The target is barrier-to-autointegration factor from the tubeworm Ridgeia piscesae, and the starting binder is a nanobody.

Target sequence: MTSPPKEKAPVETNETSPSVIKFMEFVKEPMDGKPVDTLPGINRVLGSRLRRQGYGRATSLLGKFMVMDKDRYSFVRWLAEQTGASSQQALECFKCLDAWSSAFM

Starting nanobody sequence: QVQLQESGGGLVQAGGSLRVSCAASGRTRGILNVAWFRQAPGKEREFLAAMLWSYAVTYGDSVRGRFTISRDYAKNSVDLQLDGLRPEDTAVYYCAARRAPSLSRTEEDYDYWGQGTQVTVSS

Modelled complex:
């Protein structure tokens, strides 16, 4: 059981931005066999790096997120170290997994 | 199913600040989108801000830059910080929620509503 962190307000985004659309498309339905690069923050380059490390499906990142007890810092740091993701890319991915788990788990 | 409860309203002088909070209870799984609206007497309900989980926010034009929406995980609430208040901000402030995972500024898209909290700004 992890204490939820106090979260800073996100920067205002246009609801038609590609990032927000990607988020909405991901969280509207069960994860199934979605490729890892369907997650916000994970582009083709980061997805390729993750696949080479055995994390080819979004469920593989969900597994990591869950093993880390949904801890934001641990997940964001791990993803950045594994792939070179920027802090913003890693945080977008984390927020999407957090939202998806809230909706479906 | 879902109960929303606003709190934090009250009387404040112009230029002051308040923080209103929205707590959800009941069957809250799948509620990703929470919004704040307000309604002054004799006026239509006005969109203020919406938050899609912790990922995205949007604001109504009249309050952008003065109001800030945020999620407080410790309180399990979605809060609206009201800064630079003016007498024109006097209204009942409503929290609303929907299960659909998209931002919406349209009050008809929201399924669950609180009873509102009064904010009164004196000159």
């Amino acid at each position: 059981m992890t204490s939820p962190p106090k979260e800073k307000a996100p920067v205002e985004t246009n609801e038609t931005s590609p990032s927000v659309i990607k988020f909405m498309e991901f969280v509207k339905e069960p994860m199934d066999g979605k490729p890892v690069d369907t997650l916000p923050g994970i582009n083709r380059v980061l997805g390729s790096r993750l696949r080479r490390q055995g994390y080819g499906r979004a469920t593989s990142l969900l597994g990591k997120f869950m093993v880390m007890d949904k801890d934001r810092y641990s997940f964001v740091r791990w993803l950045a170290e594994q792939t070179g993701a920027s802090s913003q890319q890693a945080l977008e991915c984390f927020k999407c997994l957090d939202a998806w788990s809230s909706a479906f788990m | 199913q879902v109960q929303l409860q606003e709190s934090g309203g009250g009387l404040v002088q112009a230029g002051g600040s308040l923080r209103v909070s929205c707590a959800a209870s009941g069957r809250t799984r799948g509620i990703l989108n929470v919004a704040w609206f307000r309604q002054a007497p004799g006026k239509e309900r006005e969109f203020l801000a919406a938050m899609l989980w912790s990922y995205a926010v949007t604001y109504g034009d009249s309050v952008r830059g003065r109001f800030t929406i945020s999620r407080d995980y410790a309180k399990n609430s979605v809060d609206l910080q009201l800064d630079g208040l003016r007498p024109e901000d006097t209204a009942v402030y409503y929290c609303a929620a929907r299960r659909a995972p998209s931002l919406s500024r349209t009050e008809e898209d929201y399924d669950y509503w609180g009873q509102g909290t009064q904010v009164t700004v004196s000159s």

Every structure here is a model, and every change in binding was computed, not measured.

## Y55F with E108G

What happens when the nanobody's Tyr55, in CDR2, loses its hydroxyl while Glu108, in CDR3, becomes glycine? Numbering is sequential along each chain. Tyr55 hydrogen-bonds to the target's Ser19 and sits against Ser19, Val20, Phe23, Pro40, Glu92 and Lys95. Glu108 has no lasting contact with the target.

The double mutant is a better predicted binder, so both mutations enter the working design. Phe55 gives up the hydrogen bonds to Ser19 but keeps every packing neighbor. Perhaps a purely nonpolar ring suits this partly greasy surface better, though the pair was tested together and E108G may contribute.

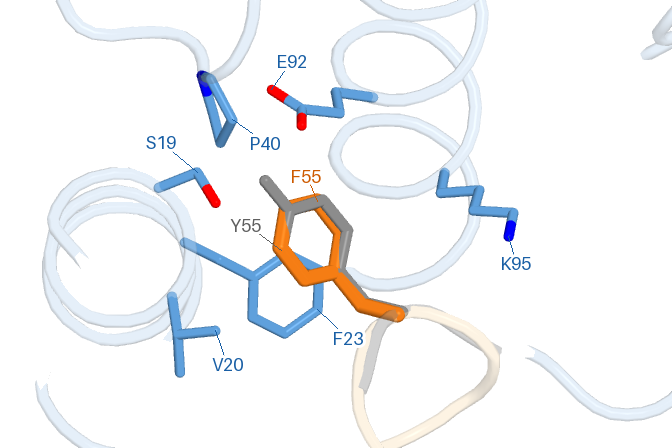
Y55F, with the old side chain in gray, the new one in orange and target residues in blue, including Ser19, Phe23 and Lys95. Dashes in these pictures mark polar contacts in a single prediction; the discussion ignores those that don't recur across predictions.

## A56E

Can the next CDR2 position carry a negative charge? In the working design, the binder's Ala56 makes only loose contact with the target's Thr13 and Val20. A56E replaces that small nonpolar side chain with a longer, acidic one.

The mutation is computed to be highly unfavorable, and alanine stays. The model doesn't place Glu56 reliably, so its contacts can't explain the result. One plausible cause is the cost of putting a charge beside nonpolar Val20.

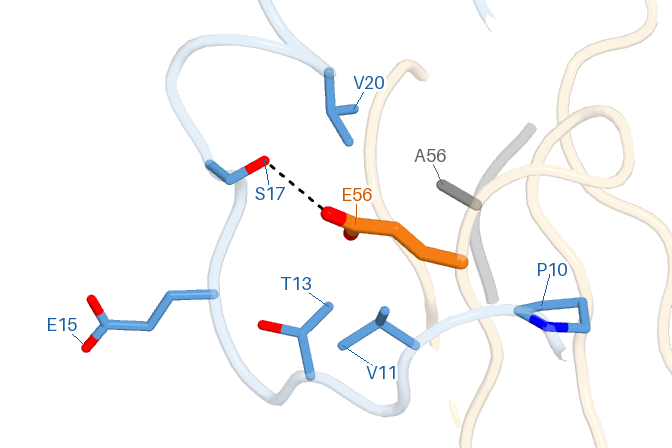
A56E, shown with target residues including Val11, Thr13, Glu15 and Val20.

## S54D

What does an acid do two positions earlier? Ser54 of the binder, also in CDR2, hydrogen-bonds through its backbone to the target's Lys95. S54D leaves the backbone in place and adds a negative charge.

This mutant is a better predicted binder and becomes the working design. Asp54 keeps the backbone hydrogen bond and now also lies against Lys95. The likely benefit is attraction between opposite charges, which would have to outweigh the nearby, like-charged Asp98 of the target. Elsewhere, the binder's Tyr73 loses a hydrogen bond to the target's Glu7.

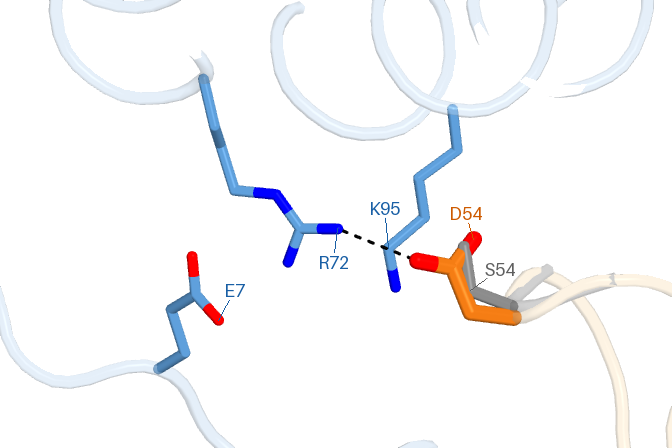
S54D, shown with target residues Glu7, Arg72 and Lys95.

## R105Y

Does an aromatic ring serve better than a positive charge in CDR3? The binder's Arg105 now lies only loosely near the target's Glu12, although in the starting model it formed a salt bridge with Glu15. R105Y removes the charge.

The result is a poorer predicted binder, so arginine is retained. Tyr105 finds no lasting contact of its own, and the binder's Thr58 loses its hydrogen bond to Glu12. Losing a positive charge near an acidic stretch of the target may be the reason.

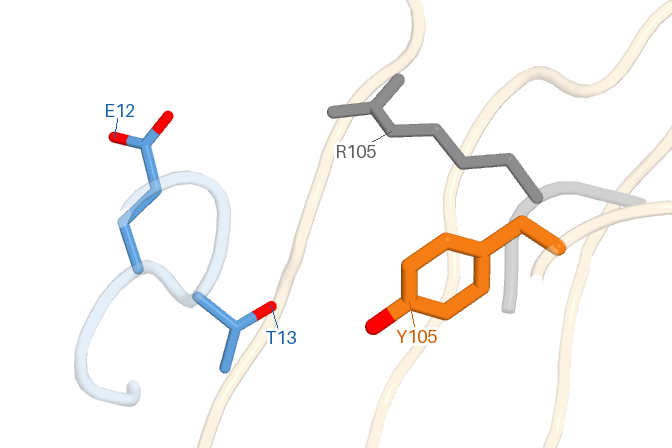
R105Y, shown with target residues Glu12 and Thr13.

## W53Y

Could a smaller aromatic residue replace the tryptophan in CDR2? Trp53 of the binder hydrogen-bonds to the target's Asp98 and rests against Asp98, Ala99 and Ser102. W53Y keeps an aromatic ring but swaps the indole for a phenol.

The mutation is computed to be favorable, and Tyr53 joins the working design. It reproduces all of tryptophan's listed contacts, including the hydrogen bond, so those contacts don't account for the gain. They do suggest that a smaller ring with a polar group is enough here. Around it, some hydrogen bonds between CDR2 and the target's Val11, Glu12 and Thr13 are rearranged.

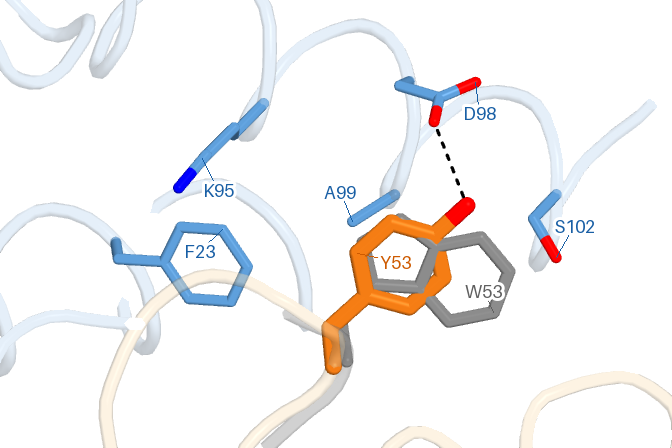
W53Y, shown with target residues including Lys95, Asp98, Ala99 and Ser102.

## P101Y

Would a large ring improve on proline in CDR3? The binder's Pro101 sits against the target's Met24, Val27 and Lys28. P101Y offers more surface, but also more bulk.

This is a far poorer predicted binder, and proline remains. Tyr101 still meets Val27 and Lys28 but loses Met24. The binder's Leu32 also loses Val27, while its neighbor Ile31 picks up Ala99 and Ala103. A likely reading is that the larger side chain disturbs a compact nonpolar fit.

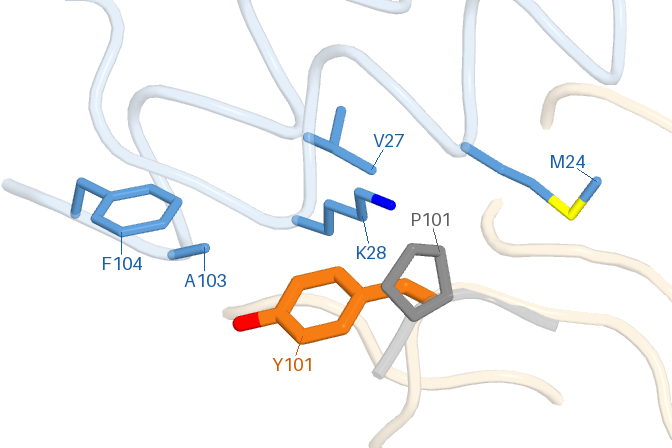
P101Y, shown with target residues including Met24, Val27 and Lys28.

## S102Q

What if the neighboring serine reaches farther? Ser102, in the binder's CDR3, only grazes the target's Met24. S102Q lengthens the side chain and keeps it polar and uncharged.

Despite that extra reach, the mutant is a far poorer predicted binder and is set aside. Gln102 does settle against Met24, but the binder's Pro101 loses that same residue and Leu103 loses Asn14. The new contact seems to come at its neighbors' expense, perhaps because a long polar chain is a poor partner for methionine.

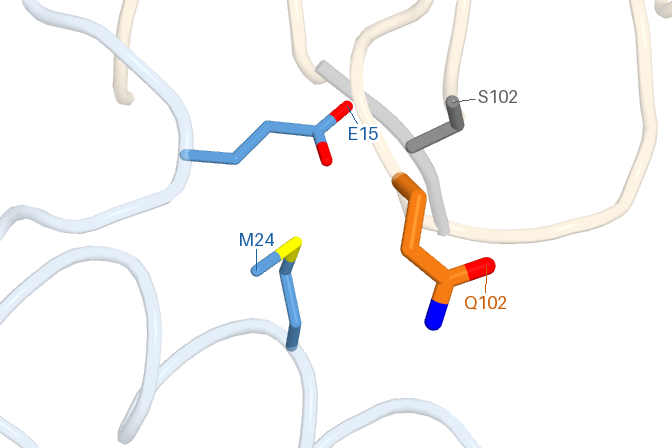
S102Q, shown with target residues Glu15 and Met24.

## R29T with R105A

How much do two of the binder's arginines matter? Arg29, in CDR1, uses its side chain to hydrogen-bond to the backbone of the target's Met105. Arg105, in CDR3, has no lasting contact in the current model. R29T and R105A remove both charges at once.

Together they are computed to be strongly unfavorable, and both arginines stay. Thr29 only brushes Ser102, and Ala105 touches nothing lasting. The lost hydrogen bond at position 29 is a reasonable suspect, but the shared test can't separate it from the loss of charge at position 105.

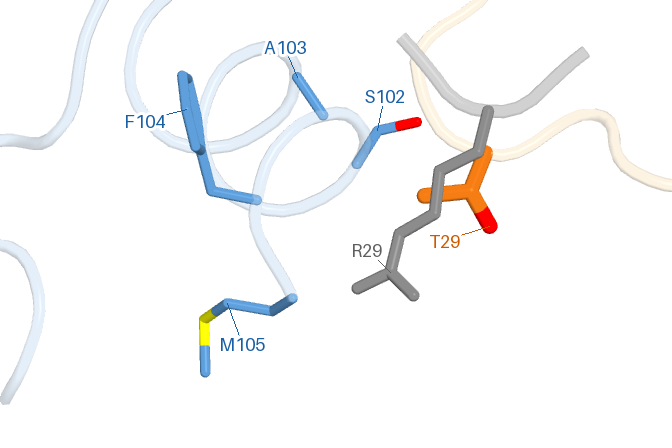
R29T, shown with target residues Ser102, Ala103, Phe104 and Met105.

## R105Y on the newer background

Does tyrosine at position 105 fare differently now that the binder carries Tyr53? Arg105 still lacks a lasting partner on the target, so R105Y gives up no direct contact.

It is again a poorer predicted binder, this time by a large margin, and arginine stays. Tyr105 comes only loosely near the target's Asn14. Meanwhile, the binder's Met51, Pro101 and Leu103 lose Pro10, Met24 and Asn14 respectively. Arginine may help through longer-range attraction to the target's nearby acids, though the contacts don't prove it.

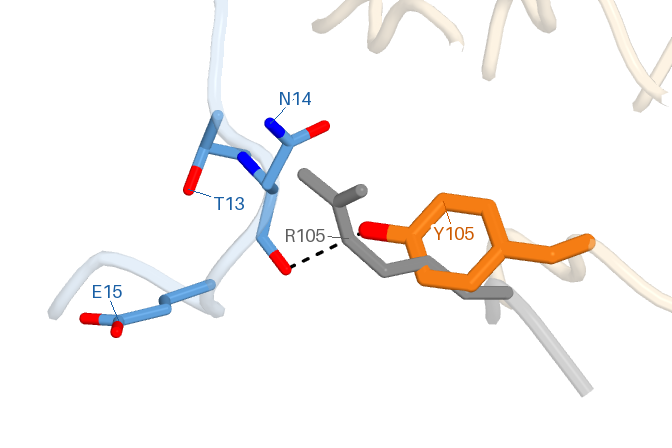
R105Y on the newer background, shown with target residues Thr13, Asn14 and Glu15.

## L52I with Y59F

Can two CDR2 side chains be swapped for close relatives? Leu52 of the binder rests against the target's Phe23 and Met24, and Tyr59 lies along Glu12. L52I moves the branch point of a side chain of equal size, while Y59F removes a hydroxyl.

The pair is a far poorer predicted binder, and neither mutation is kept. Yet Ile52 and Phe59 retain all the packing partners of the residues they replace. The contacts therefore don't explain the drop, nor do they show which mutation is responsible.

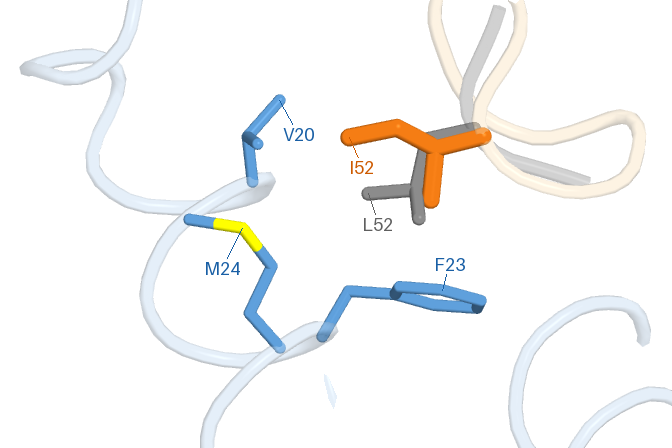
L52I, shown with target residues Val20, Phe23 and Met24.

## A56F with T58S

What if position 56 receives a large aromatic ring instead of a charge? The binder's Ala56 makes only light contact with the target's Pro10, Val11, Thr13 and Val20. Nearby, the side chain of Thr58 hydrogen-bonds to the backbone of Thr13. A56F adds a ring, and T58S trims a methyl group.

The double mutant is a better predicted binder, and both mutations are carried forward. Phe56 now sits firmly against Val11, Thr13, Ser19, Val20 and Phe23, while Ser58 preserves the hydrogen bond. Added nonpolar contact is the likely source of the gain, though T58S was not tested alone. The binder's Asp54 also forms a salt bridge with Lys95.

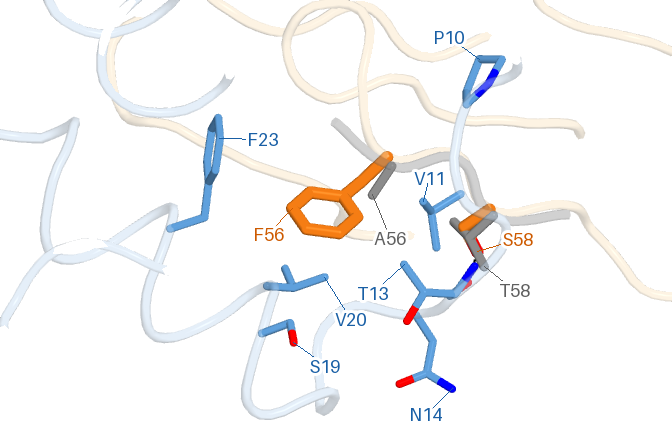
A56F and T58S, shown with target residues including Val11, Thr13, Val20 and Phe23.

## L32W with F55Y

Can CDR1 take more bulk while position 55 regains its hydroxyl? The binder's Leu32 rests against the target's Val27, Ala99 and Ala103. Phe55 contacts Val11, Phe23, Leu91, Glu92 and Lys95.

L32W and F55Y together are computed to be strongly unfavorable, so Leu32 and Phe55 stay. Trp32 keeps all three of leucine's neighbors, whereas Tyr55 loses Phe23. The binder's Ser58 also loses its hydrogen bond to Thr13. A polar hydroxyl in a largely nonpolar setting may hurt, but the tryptophan could be equally to blame.

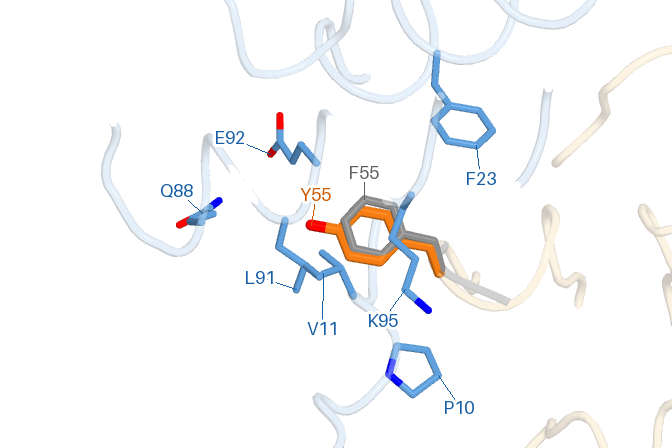
F55Y, shown with target residues including Val11, Phe23, Leu91 and Lys95.

## L52V

What does shortening Leu52 do on its own? This CDR2 residue of the binder still lies against the target's Phe23 and Met24. L52V keeps the side chain nonpolar but makes it smaller.

The mutant is a far poorer predicted binder, and leucine remains. Val52 holds on to Met24 but no longer meets Phe23, a loss that fits its shorter reach. The binder's Leu32 and Phe55 also give up contacts, with Ala99 and with Val11 and Leu91 respectively.

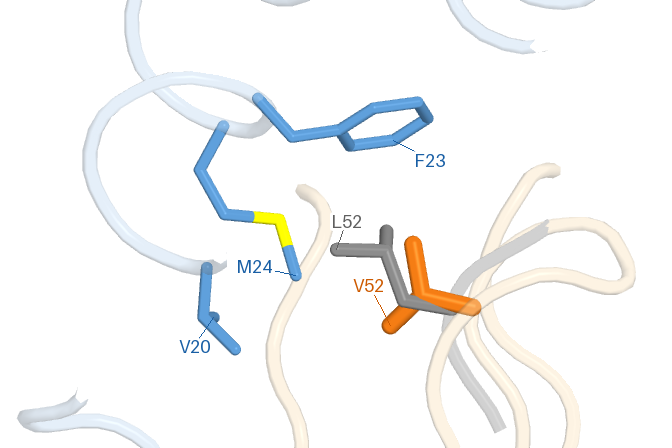
L52V, shown with target residues Val20, Phe23 and Met24.

## P101D

Could an acid at position 101 exploit the target's Lys28? The binder's Pro101 sits against that lysine, but also against Met24 and Val27. P101D trades a nonpolar residue for a negative charge.

It is a far poorer predicted binder, and proline stays once more. Asp101 only skims Met24 and Lys28, with no salt bridge modelled. The binder's Leu32 loses Val27, Ala99 and Ala103 as well. A charge probably sits poorly beside the nonpolar neighbors, even with a lysine close by.

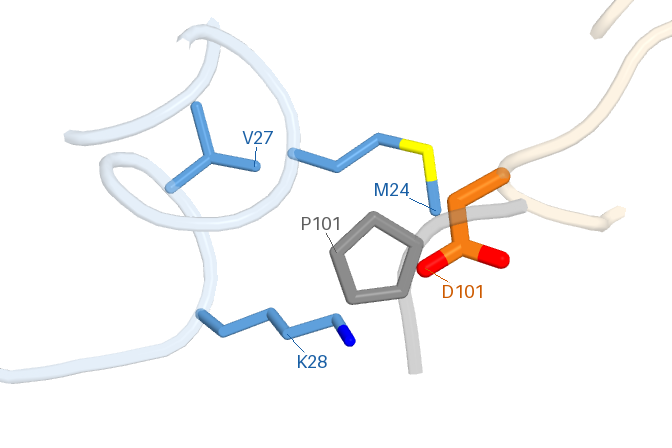
P101D, shown with target residues Met24, Val27 and Lys28.

## F56V

Does position 56 need a ring, or will a smaller nonpolar side chain do? The binder's Phe56 covers the target's Val11, Thr13, Ser19, Val20 and Phe23. F56V stays nonpolar but gives up much of that size.

The mutation is computed to be highly unfavorable, so phenylalanine is kept. Val56 reaches only Thr13 and Val20, and the modelled binding pose shifts. The binder's Phe55 loses Val11 and Leu91 while gaining Ser19 and Val20. Reduced nonpolar coverage is the likeliest cause.

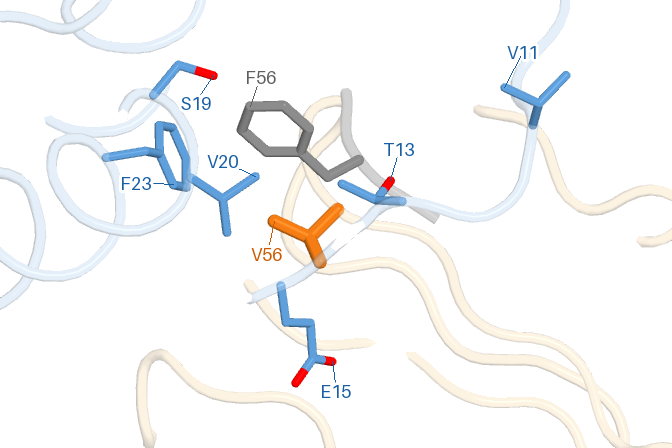
F56V, shown with target residues including Val11, Thr13, Val20 and Phe23.

## G30H with L32H

Finally, can histidines work in CDR1? The binder's Gly30 lies loosely near the target's Ala103, and Leu32 rests against Val27, Ala99 and Ala103. G30H and L32H make both positions larger or more polar.

The pair is a far poorer predicted binder, and neither histidine is adopted. His30 adds only light contact with Ser102, while His32 has no lasting contact at all. The binder's Tyr53 also loses Asp98. Replacing nonpolar leucine with a polar ring is a likely contributor, although G30H was never isolated.

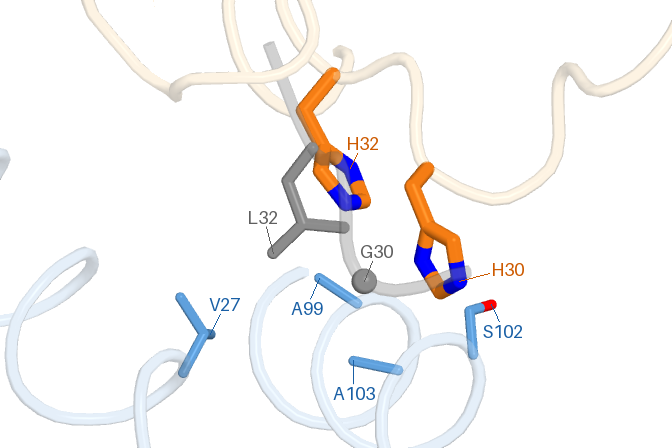
G30H and L32H, shown with target residues Val27, Ala99, Ser102 and Ala103.

## The final design

The working design after A56F and T58S is the overall best, and by a large margin a better predicted binder than the start. It carries W53Y, S54D, Y55F, A56F, T58S and E108G.

Final nanobody sequence: QVQLQESGGGLVQAGGSLRVSCAASGRTRGILNVAWFRQAPGKEREFLAAMLYDFFVSYGDSVRGRFTISRDYAKNSVDLQLDGLRPEDTAVYYCAARRAPSLSRTEGDYDYWGQGTQVTVSS

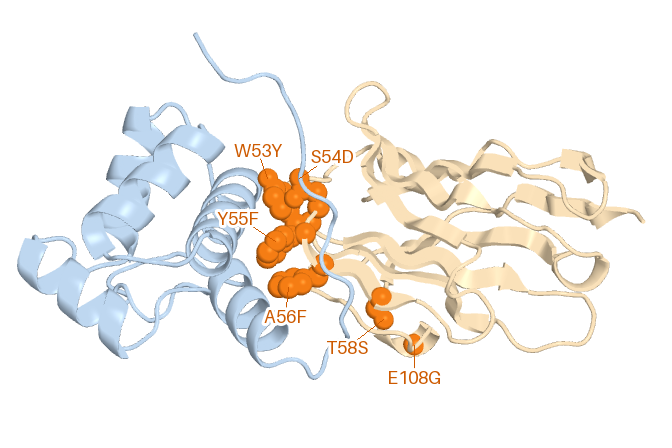
The whole final complex, with the target in pale blue, the nanobody in pale orange and the changed side chains as orange spheres.

## What this target wants from a binder

The predictions favor a nonpolar core with polar contacts around it. In CDR2, position 56 does best with a large aromatic side chain against Val11, Val20 and Phe23 of the target; glutamate and valine both fare far worse. Phenylalanine is also favored at 55, though both tests there included a second mutation. Leucine suits 52, where valine alone is costly and isoleucine failed only alongside Y59F.

Charge helps where it has a partner: aspartate at 54 faces the target's Lys95, and tyrosine at 53 keeps the hydrogen bond to Asp98. In CDR3, the predictions favor compact proline at 101 over either a bulky ring or an acid, and small serine at 102 over glutamine. Arginine at 105 beats tyrosine twice, despite lacking a steady contact in the later models.

In CDR1, leucine at 32 and arginine at 29 look worth keeping, but their replacements were tested only in pairs. Above all, avoid placing charge or extra polarity against the nonpolar patch, and don't count on one new contact to repay those lost around it.